# An antibody Fv against a Fusobacterium single-stranded DNA-binding protein

The target is single-stranded DNA-binding protein from Fusobacterium: MNIVTLIGRLTKDPEVKFGNNGKAYARFTLAITRTLNKEEADFINCVAFGKTAELIGEYLKKGNKLGLVGRLQVGSYEKDGEKRLTTDVIVDYIEFLESKSESSTSNEGKKEISKKSEEIPYEDDDEFPF

The starting heavy (HC) and light (LC) chains, each numbered sequentially, are: VH: EVQLVESGGGLVQPGGSLRLSCAASGFTISDFPMHWVRQAPGKGLEWVAVINPQKGYTAYADSVKGRFTISADTSKNTAYLQMNSLRAEDTAVYYCARDLPYSQFAIGYWGQGTLVTVSS VL: DIQMTQSPSSLSASVGDRVTITCRASQDIKYRLAWYQQKPGKAPKLLIYSADILASGVPSRFSGSGSGTDFTLTISSLQPEDFATYYCQQYRNLPLTFGQGTKVEIK

The predicted pose of the binder on its target:
Amino acid sequence: MNIVTLIGRLTKDPEVKFGNNGKAYARFTLAITRTLNKEEADFINCVAFGKTAELIGEYLKKGNKLGLVGRLQVGSYEKDGEKRLTTDVIVDYIEFLESKSESSTSNEGKKEISKKSEEIPYEDDDEFPF
Amino acid sequence: EVQLVESGGGLVQPGGSLRLSCAASGFTISDFPMHWVRQAPGKGLEWVAVINPQKGYTAYADSVKGRFTISADTSKNTAYLQMNSLRAEDTAVYYCARDLPYSQFAIGYWGQGTLVTVSS
Amino acid sequence: DIQMTQSPSSLSASVGDRVTITCRASQDIKYRLAWYQQKPGKAPKLLIYSADILASGVPSRFSGSGSGTDFTLTISSLQPEDFATYYCQQYRNLPLTFGQGTKVEIK
């Protein structure tokens, strides 16, 4: 059984990108205050796919509070002959936790969909021909 | 603010050629798929073409393949539709359009359109 | 190609009415369905994408539902500015295809 449940705040606006199959994915980091030491936070890297990624892009901004359920995914890649481990929470479900008075009313989706990453997270079979 | 402004429409004879332009502002056109969608007078919407600069490809509706060419000039932030061998059934308002930032090929932004009339 | 069929082709309604428009795809398009509003002489405007995600700036009286092949656009309480033609569009496969449109008229 591999289940993660998180409540935290986005550290920056989510970045939505598209894989080779045209399926959306969103990478973001949640800041989660530690129960035993409120001056410290854990920063948990998260990835969402498809419609969940689109929802995150449409409705969430830096500082917004988000609840999610997902699973841990440990990957690895090789760079300069070294194996490096990655850990992400793959999001299954989200729950919006912001009040309507503060959330989602900030600036018009700005812009710069950065395309730095050549690697994309795990994808399922839903492909576009383009 | 995202804006798309089409130009280059007009009256042209069957067999003629016309080039439509779509000047984009508020974003860089190489970052998003760009479409042309047309609407014949009193009719519905018909997708015509897409250029996807992220994937480096183009695609066309069967009704225009071999006659129309979509392209983009990043230095001018402008997309183009070159229309050759025009026919009466190509008469339509042509809209330039761009994808949403969060969903590919869901069209989020439309220009106001430019009229192309193909008539003797 | 994926055919998109809207129903009804037109309807008459009064301000305050609940209006539903349906859209059927000829094959499974999963959630990849958008709804557009178009007023005479104007460009289309996106209302809904991914079947049920409300686009920015669109009033909450608009909602979408469905998946697979059967989809619905609902206007919970029709306003004077909602008299327009509505189109569905699939973006699961190329070519991108639209329904034939549904004209919503004042009764």

All structures and outcomes here are computed, not measured, and real binding may differ.

## Aromatic side chains of the binding loops

Round 1 mutates LC Y to S at position 91, where the ring grazes target F128. The variant comes out behind the starting design in the prediction. It has no reliable pose, and so faint a contact hardly explains the loss.

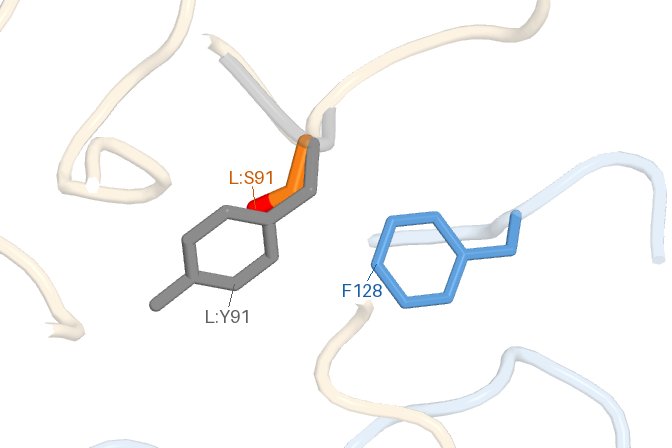
LC Y to S at position 91 near F128, overlaid on the earlier pose, with the old side chain gray, the new orange and target residues blue. In every panel, a dashed line is a polar contact in that particular model; the discussion ignores those that don't recur across predictions.

Round 2 changes HC Y to Q at position 102. The tyrosine lies against target V16, G57 and E58 and hydrogen-bonds to the G57 backbone. The calculation favors the mutation, making this variant the incumbent. In a shifted pose, glutamine touches V16, E54 and G57 and hydrogen-bonds to E58. A flexible amide may suit this acidic helix better than a ring.

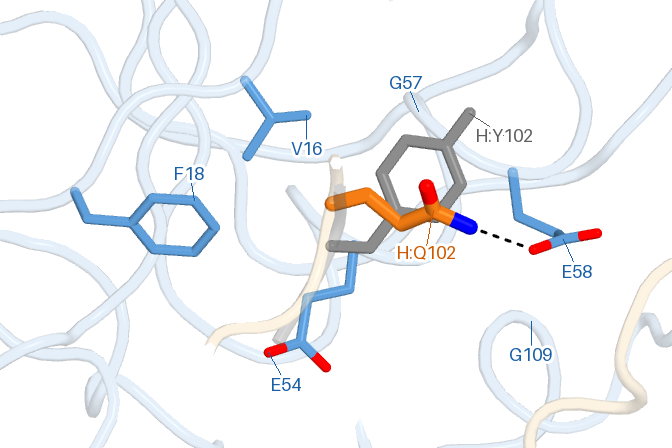
HC Y to Q at position 102, with target V16, E54, G57 and E58.

In round 3, LC Y becomes V at position 31, which rests on target K51. This comes out far behind in the prediction. No dependable pose emerges; valine may be too short to cover the lysine's hydrocarbon stem.

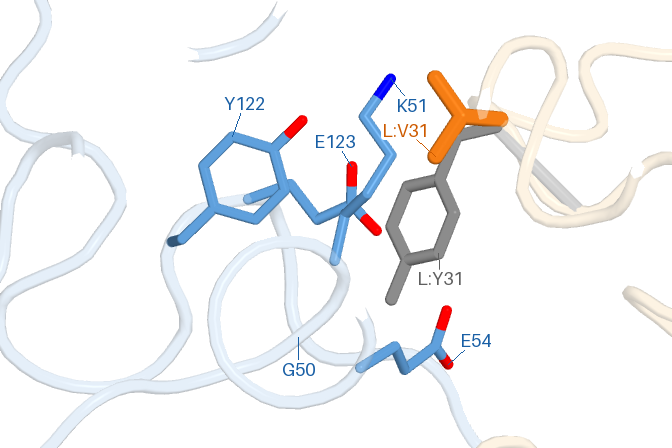
LC Y to V at position 31, overlaid on the earlier pose near target K51.

Round 4 mutates HC F to N at position 105, which contacts F130 at the tip of the target's tail. The calculation disfavors it. The pose is uncertain, but a small amide is plausibly a poor substitute for an aromatic partner.

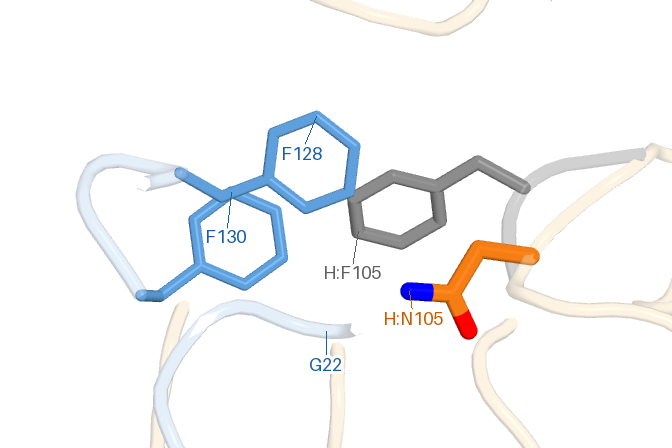
HC F to N at position 105, overlaid on the earlier pose near target F128 and F130.

Round 5 pairs HC F to W at position 105, beside F130, with LC I to Y at position 53, which nestles among target K51, E54, L55, E58 and Y59. The pair is strongly disfavored, with no reliable pose. Either larger ring could crowd the interface.

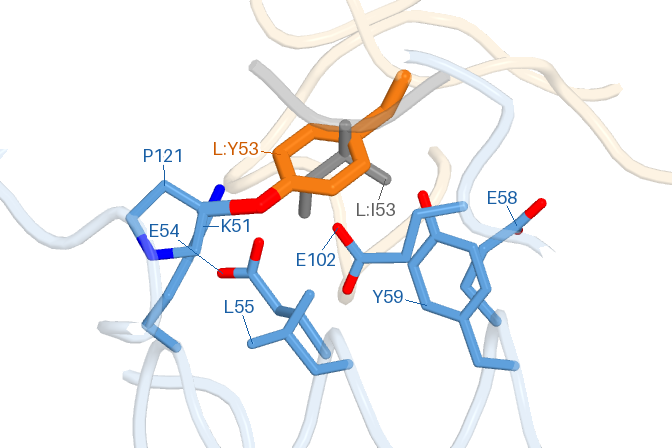
LC I to Y at position 53, with target K51, E54, L55, E58 and Y59.

## Around target E58 and F18

Round 6 changes HC L to H at position 100, which has no consistent target contact. The variant comes out ahead in the prediction and becomes the incumbent. The pose moves, histidine brushes E58, and HC Q102 loses its hydrogen bond to that glutamate. A polar ring may be a better neighbor for the carboxylate, though these contacts explain little.

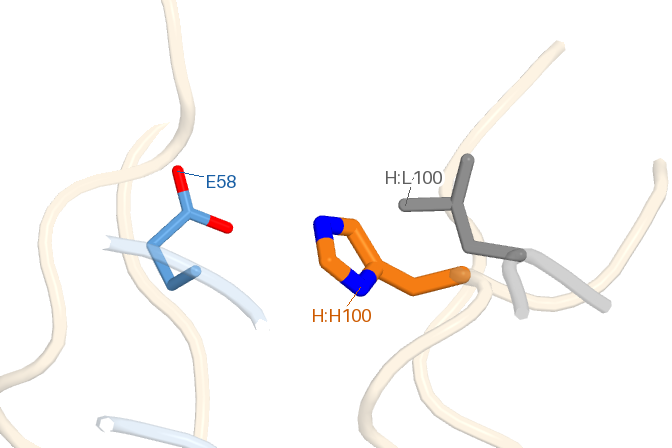
HC L to H at position 100, with target E58.

Round 7 mutates LC Y to R at position 49, a framework site that touches and hydrogen-bonds to target E58. The prediction puts it far behind. Arginine forms salt bridges with E54 and E58, but HC S103 and LC I53 no longer pack against E54. Disturbed packing and the cost of burying charge may outweigh the ion pairs.

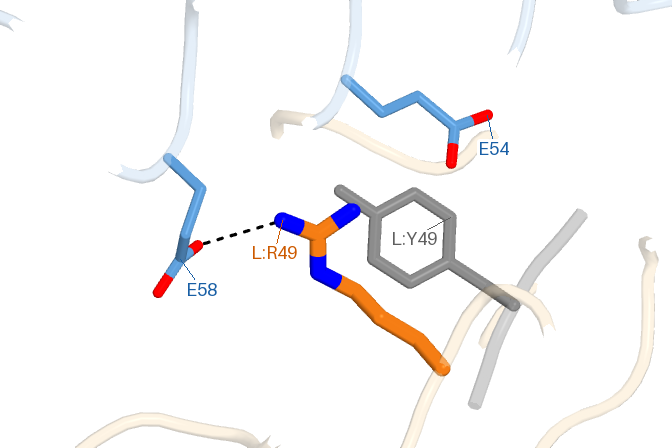
LC Y to R at position 49, with target E54 and E58.

Round 8 combines HC Q to L at position 104, against target F18, with LC Y to F at position 49, against E58. Favored by the calculation, this becomes the incumbent. In an altered pose, leucine reaches F18, G22 and F130, while phenylalanine lies against E54 and E58. HC H100 now hydrogen-bonds to E58, perhaps replacing the lost hydroxyl. Better nonpolar packing is a likely reason, but neither mutation can claim the credit alone.

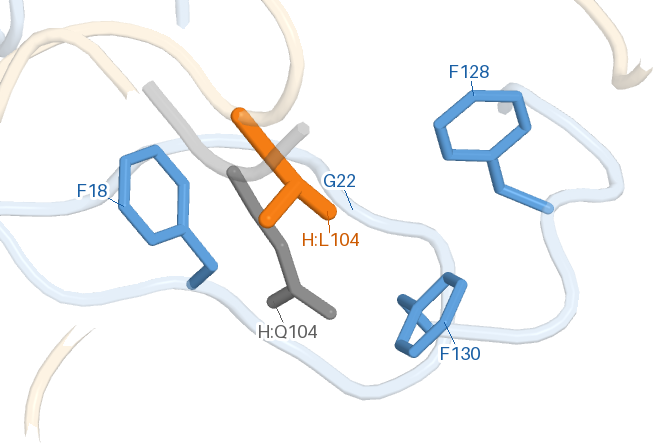
HC Q to L at position 104, with target F18, G22, F128 and F130.

In round 9, HC Y becomes F at position 57, which contacts target F130, and LC Y becomes P at position 31, which contacts K51 and E123. The variant falls far behind, without a trustworthy pose. Proline, like valine earlier, may leave K51 uncovered, although the HC mutation could contribute.

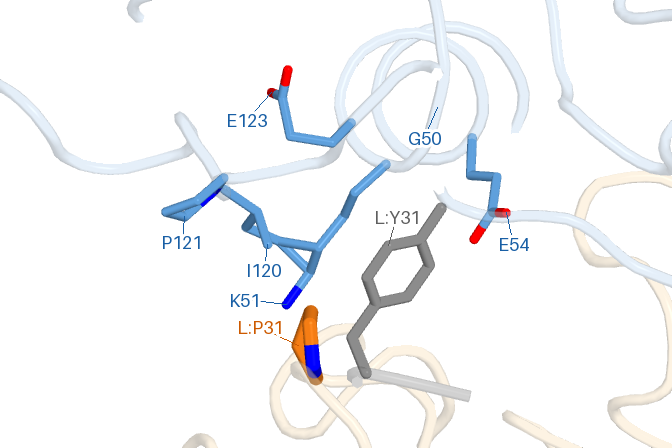
LC Y to P at position 31, with target K51, E54 and E123.

Round 10 brings HC L to P at position 104, which touches target F18, G22 and F130, and LC S to R at position 56, which hydrogen-bonds to the backbone and side chain of E58. The calculation strongly disfavors them. Proline loses G22; arginine keeps the backbone bonds but loses the side-chain bond and approaches target K61. Both loop strain and charge repulsion are plausible causes.

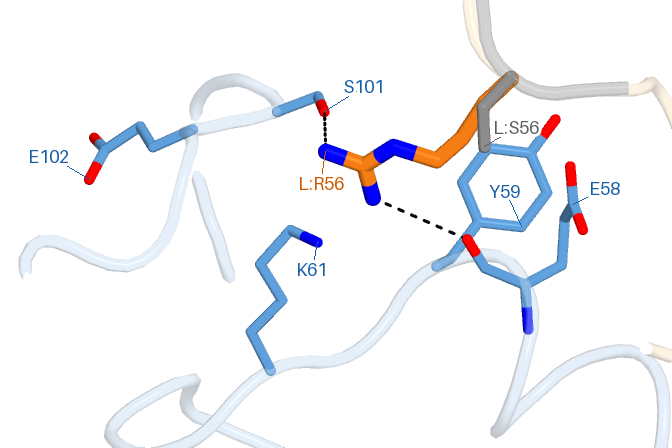
LC S to R at position 56, with target E58, Y59 and K61.

## The helix face and its surroundings

Round 11 mutates HC S to D at position 103, LC L to A at position 54 and LC A to G at position 55. The serine hydrogen-bonds to target E54, the leucine's backbone bonds to Y59, and the alanine skims E58 and Y59. The combination comes out far behind in the prediction, with no reliable pose. Aspartate may repel E54, and glycine may loosen the LC loop.

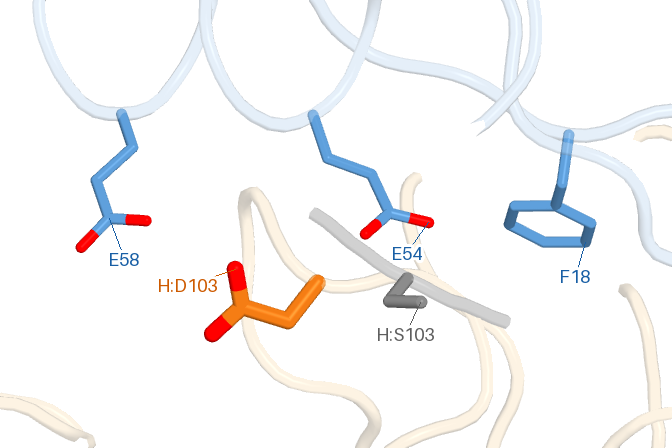
HC S to D at position 103, with target F18, E54 and E58.

Round 12 changes HC Y to K at position 57, HC Q to R at position 102 and LC D to S at position 52. These sites respectively touch target F130, lie along E54, G57 and E58, and form a salt bridge with K51. The result is heavily disfavored. Lysine still touches F130 and arginine gains a salt bridge to E58, but serine offers K51 only a hydrogen bond. The pose also moves, costing LC S56 hydrogen bonds to E58; the losses seem to outweigh the gain.

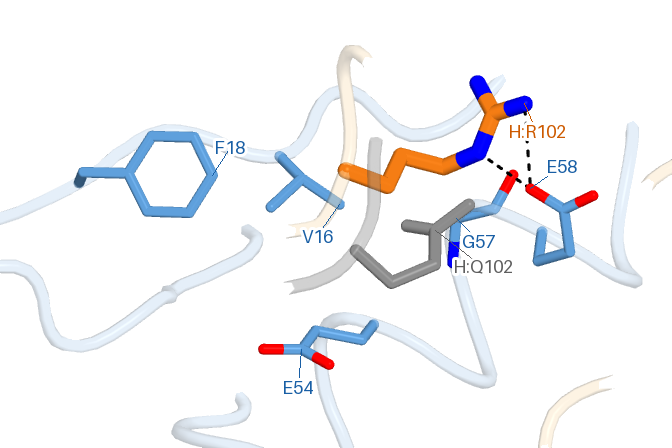
HC Q to R at position 102, with target V16, E54, G57 and E58.

Round 13 joins HC Q to R at position 102, on the helix, with HC S to G at position 103, bonded to target E54, and LC I to R at position 53, against K51, L55 and Y59. The prediction places it far behind the incumbent. With no settled pose, lost hydrogen bonding and a charge on nonpolar surface are only suspects.

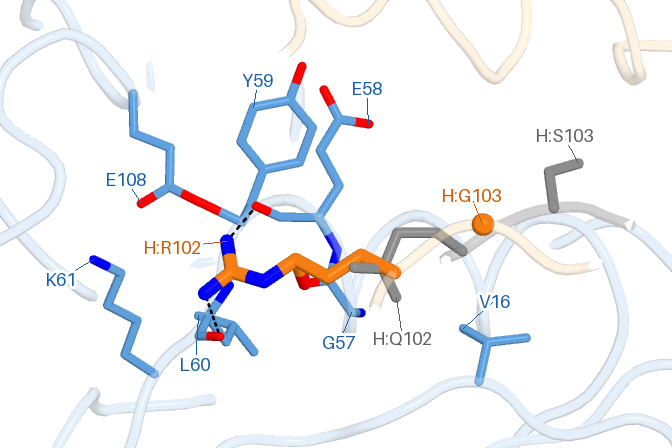
HC Q to R at position 102 and S to G at position 103, with target V16, G57 and E58.

Round 14 makes HC Y to F at position 57, LC S to N at position 50 and LC R to Q at position 92. The tyrosine touches target F130, the serine hydrogen-bonds to K51 and E54, and the arginine pairs with D126. The calculation strongly disfavors the set and yields no credible pose. Asparagine may fit the serine's niche poorly, but its effect is not isolated.

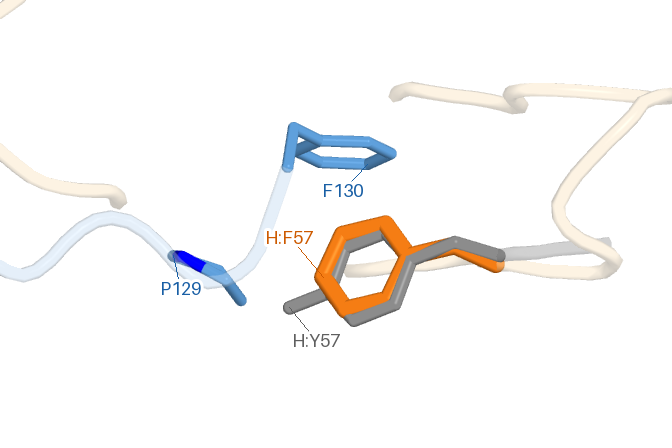
HC Y to F at position 57, overlaid on the earlier pose near target P129 and F130.

In round 15, HC P becomes L at position 101, which brushes target V16 and F18, and HC S becomes I at position 103, bonded to E54. This lands far behind in the prediction, its pose unresolved. Isoleucine lacks the hydroxyl, and removing proline may reshape the loop.

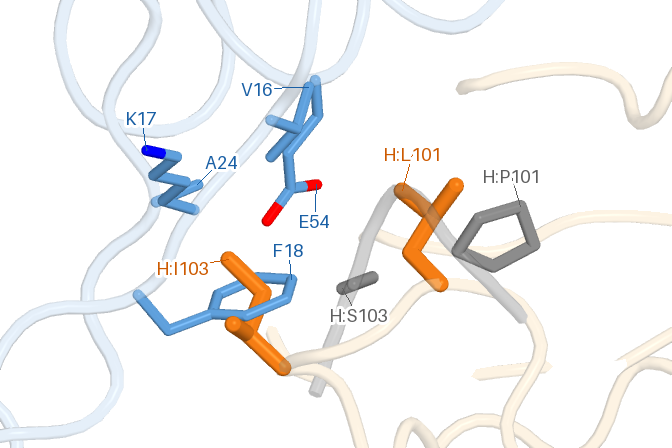
HC P to L at position 101 and S to I at position 103, overlaid on the earlier pose near target V16, F18 and E54.

Round 16 mutates HC P to T at position 53, LC A to K at position 55 and LC Y to S at position 91. The proline has no lasting target contact, the alanine skims E58 and Y59, and the tyrosine grazes F128. The variant comes out ahead and is the new incumbent. The pose shifts: lysine just reaches E58, threonine and serine make no consistent contact, HC K55 bonds to the F18 backbone, and HC Q102 releases the G57 backbone. These changes do not clearly explain the gain. LC S91 was disfavored alone in round 1, so its effect may depend on context.

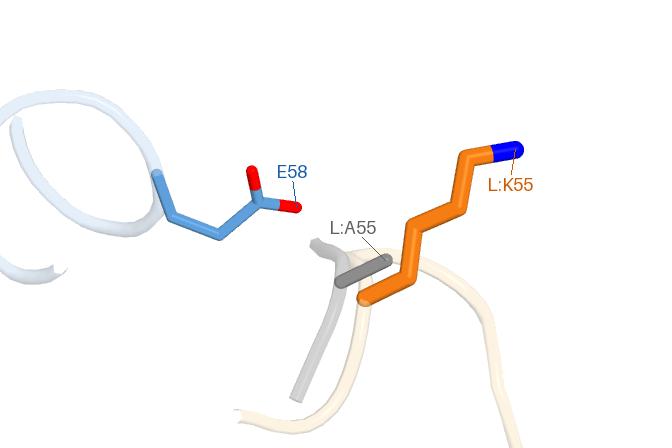
LC A to K at position 55, with target E58.

Round 17 changes LC S to A at position 50, L to F at position 54 and R to E at position 92. The serine bonds to target K51 and E54, the leucine's backbone bonds to Y59, and the arginine now lacks a regular partner. The calculation strongly disfavors this variant, which has no dependable pose. Losing the hydroxyl, or adding negative charge toward the acidic tail, could be responsible.

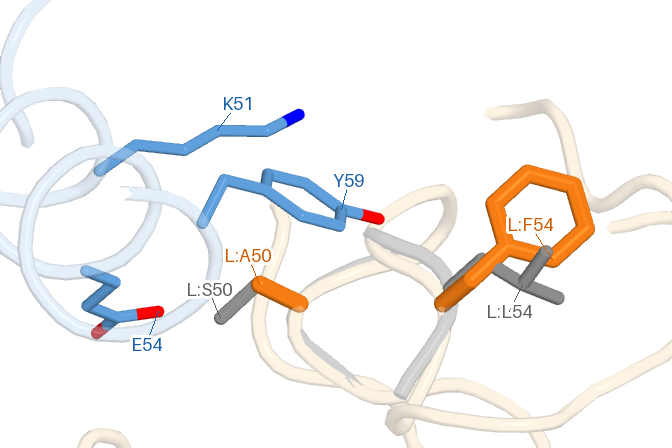
LC S to A at position 50 and L to F at position 54, overlaid on the earlier pose near target K51, E54 and Y59.

## The interface as a whole

The best design, from round 16, carries HC T53, H100, Q102 and L104 with LC F49, K55 and S91: VH: EVQLVESGGGLVQPGGSLRLSCAASGFTISDFPMHWVRQAPGKGLEWVAVINTQKGYTAYADSVKGRFTISADTSKNTAYLQMNSLRAEDTAVYYCARDHPQSLFAIGYWGQGTLVTVSS VL: DIQMTQSPSSLSASVGDRVTITCRASQDIKYRLAWYQQKPGKAPKLLIFSADILKSGVPSRFSGSGSGTDFTLTISSLQPEDFATYYCQQSRNLPLTFGQGTKVEIK

It comes out far ahead of the start in the prediction, with a moderately confident interface.

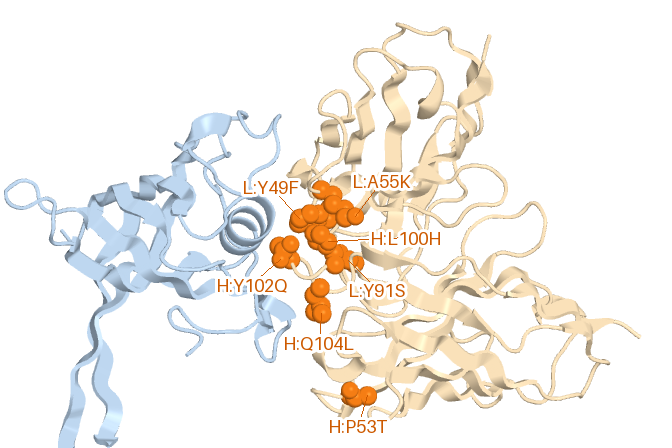
The final complex, target pale blue and binder pale orange, with side chains that differ from the start as orange spheres.

The predictions favor a binder centered on the target helix from K51 to Y59. Its glutamates suit small or neutral hydrogen-bond donors: HC S103 and LC S50 for E54, and HC H100, HC Q102 and LC S56 for E58. Target K51 takes an aromatic cover from LC Y31 and a countercharge from LC D52. Nonpolar packing comes from LC I53 on L55 and Y59, LC F49 on E58, and HC L104 on F18 and G22. The early contacts with the target's tail do not persist as steady contacts in the best design.

The predictions argue against placing arginine along the helix, even where it forms salt bridges, and against shrinking LC Y31. Variants replacing LC I53 or the bonding serines also fall behind, though always with other mutations present.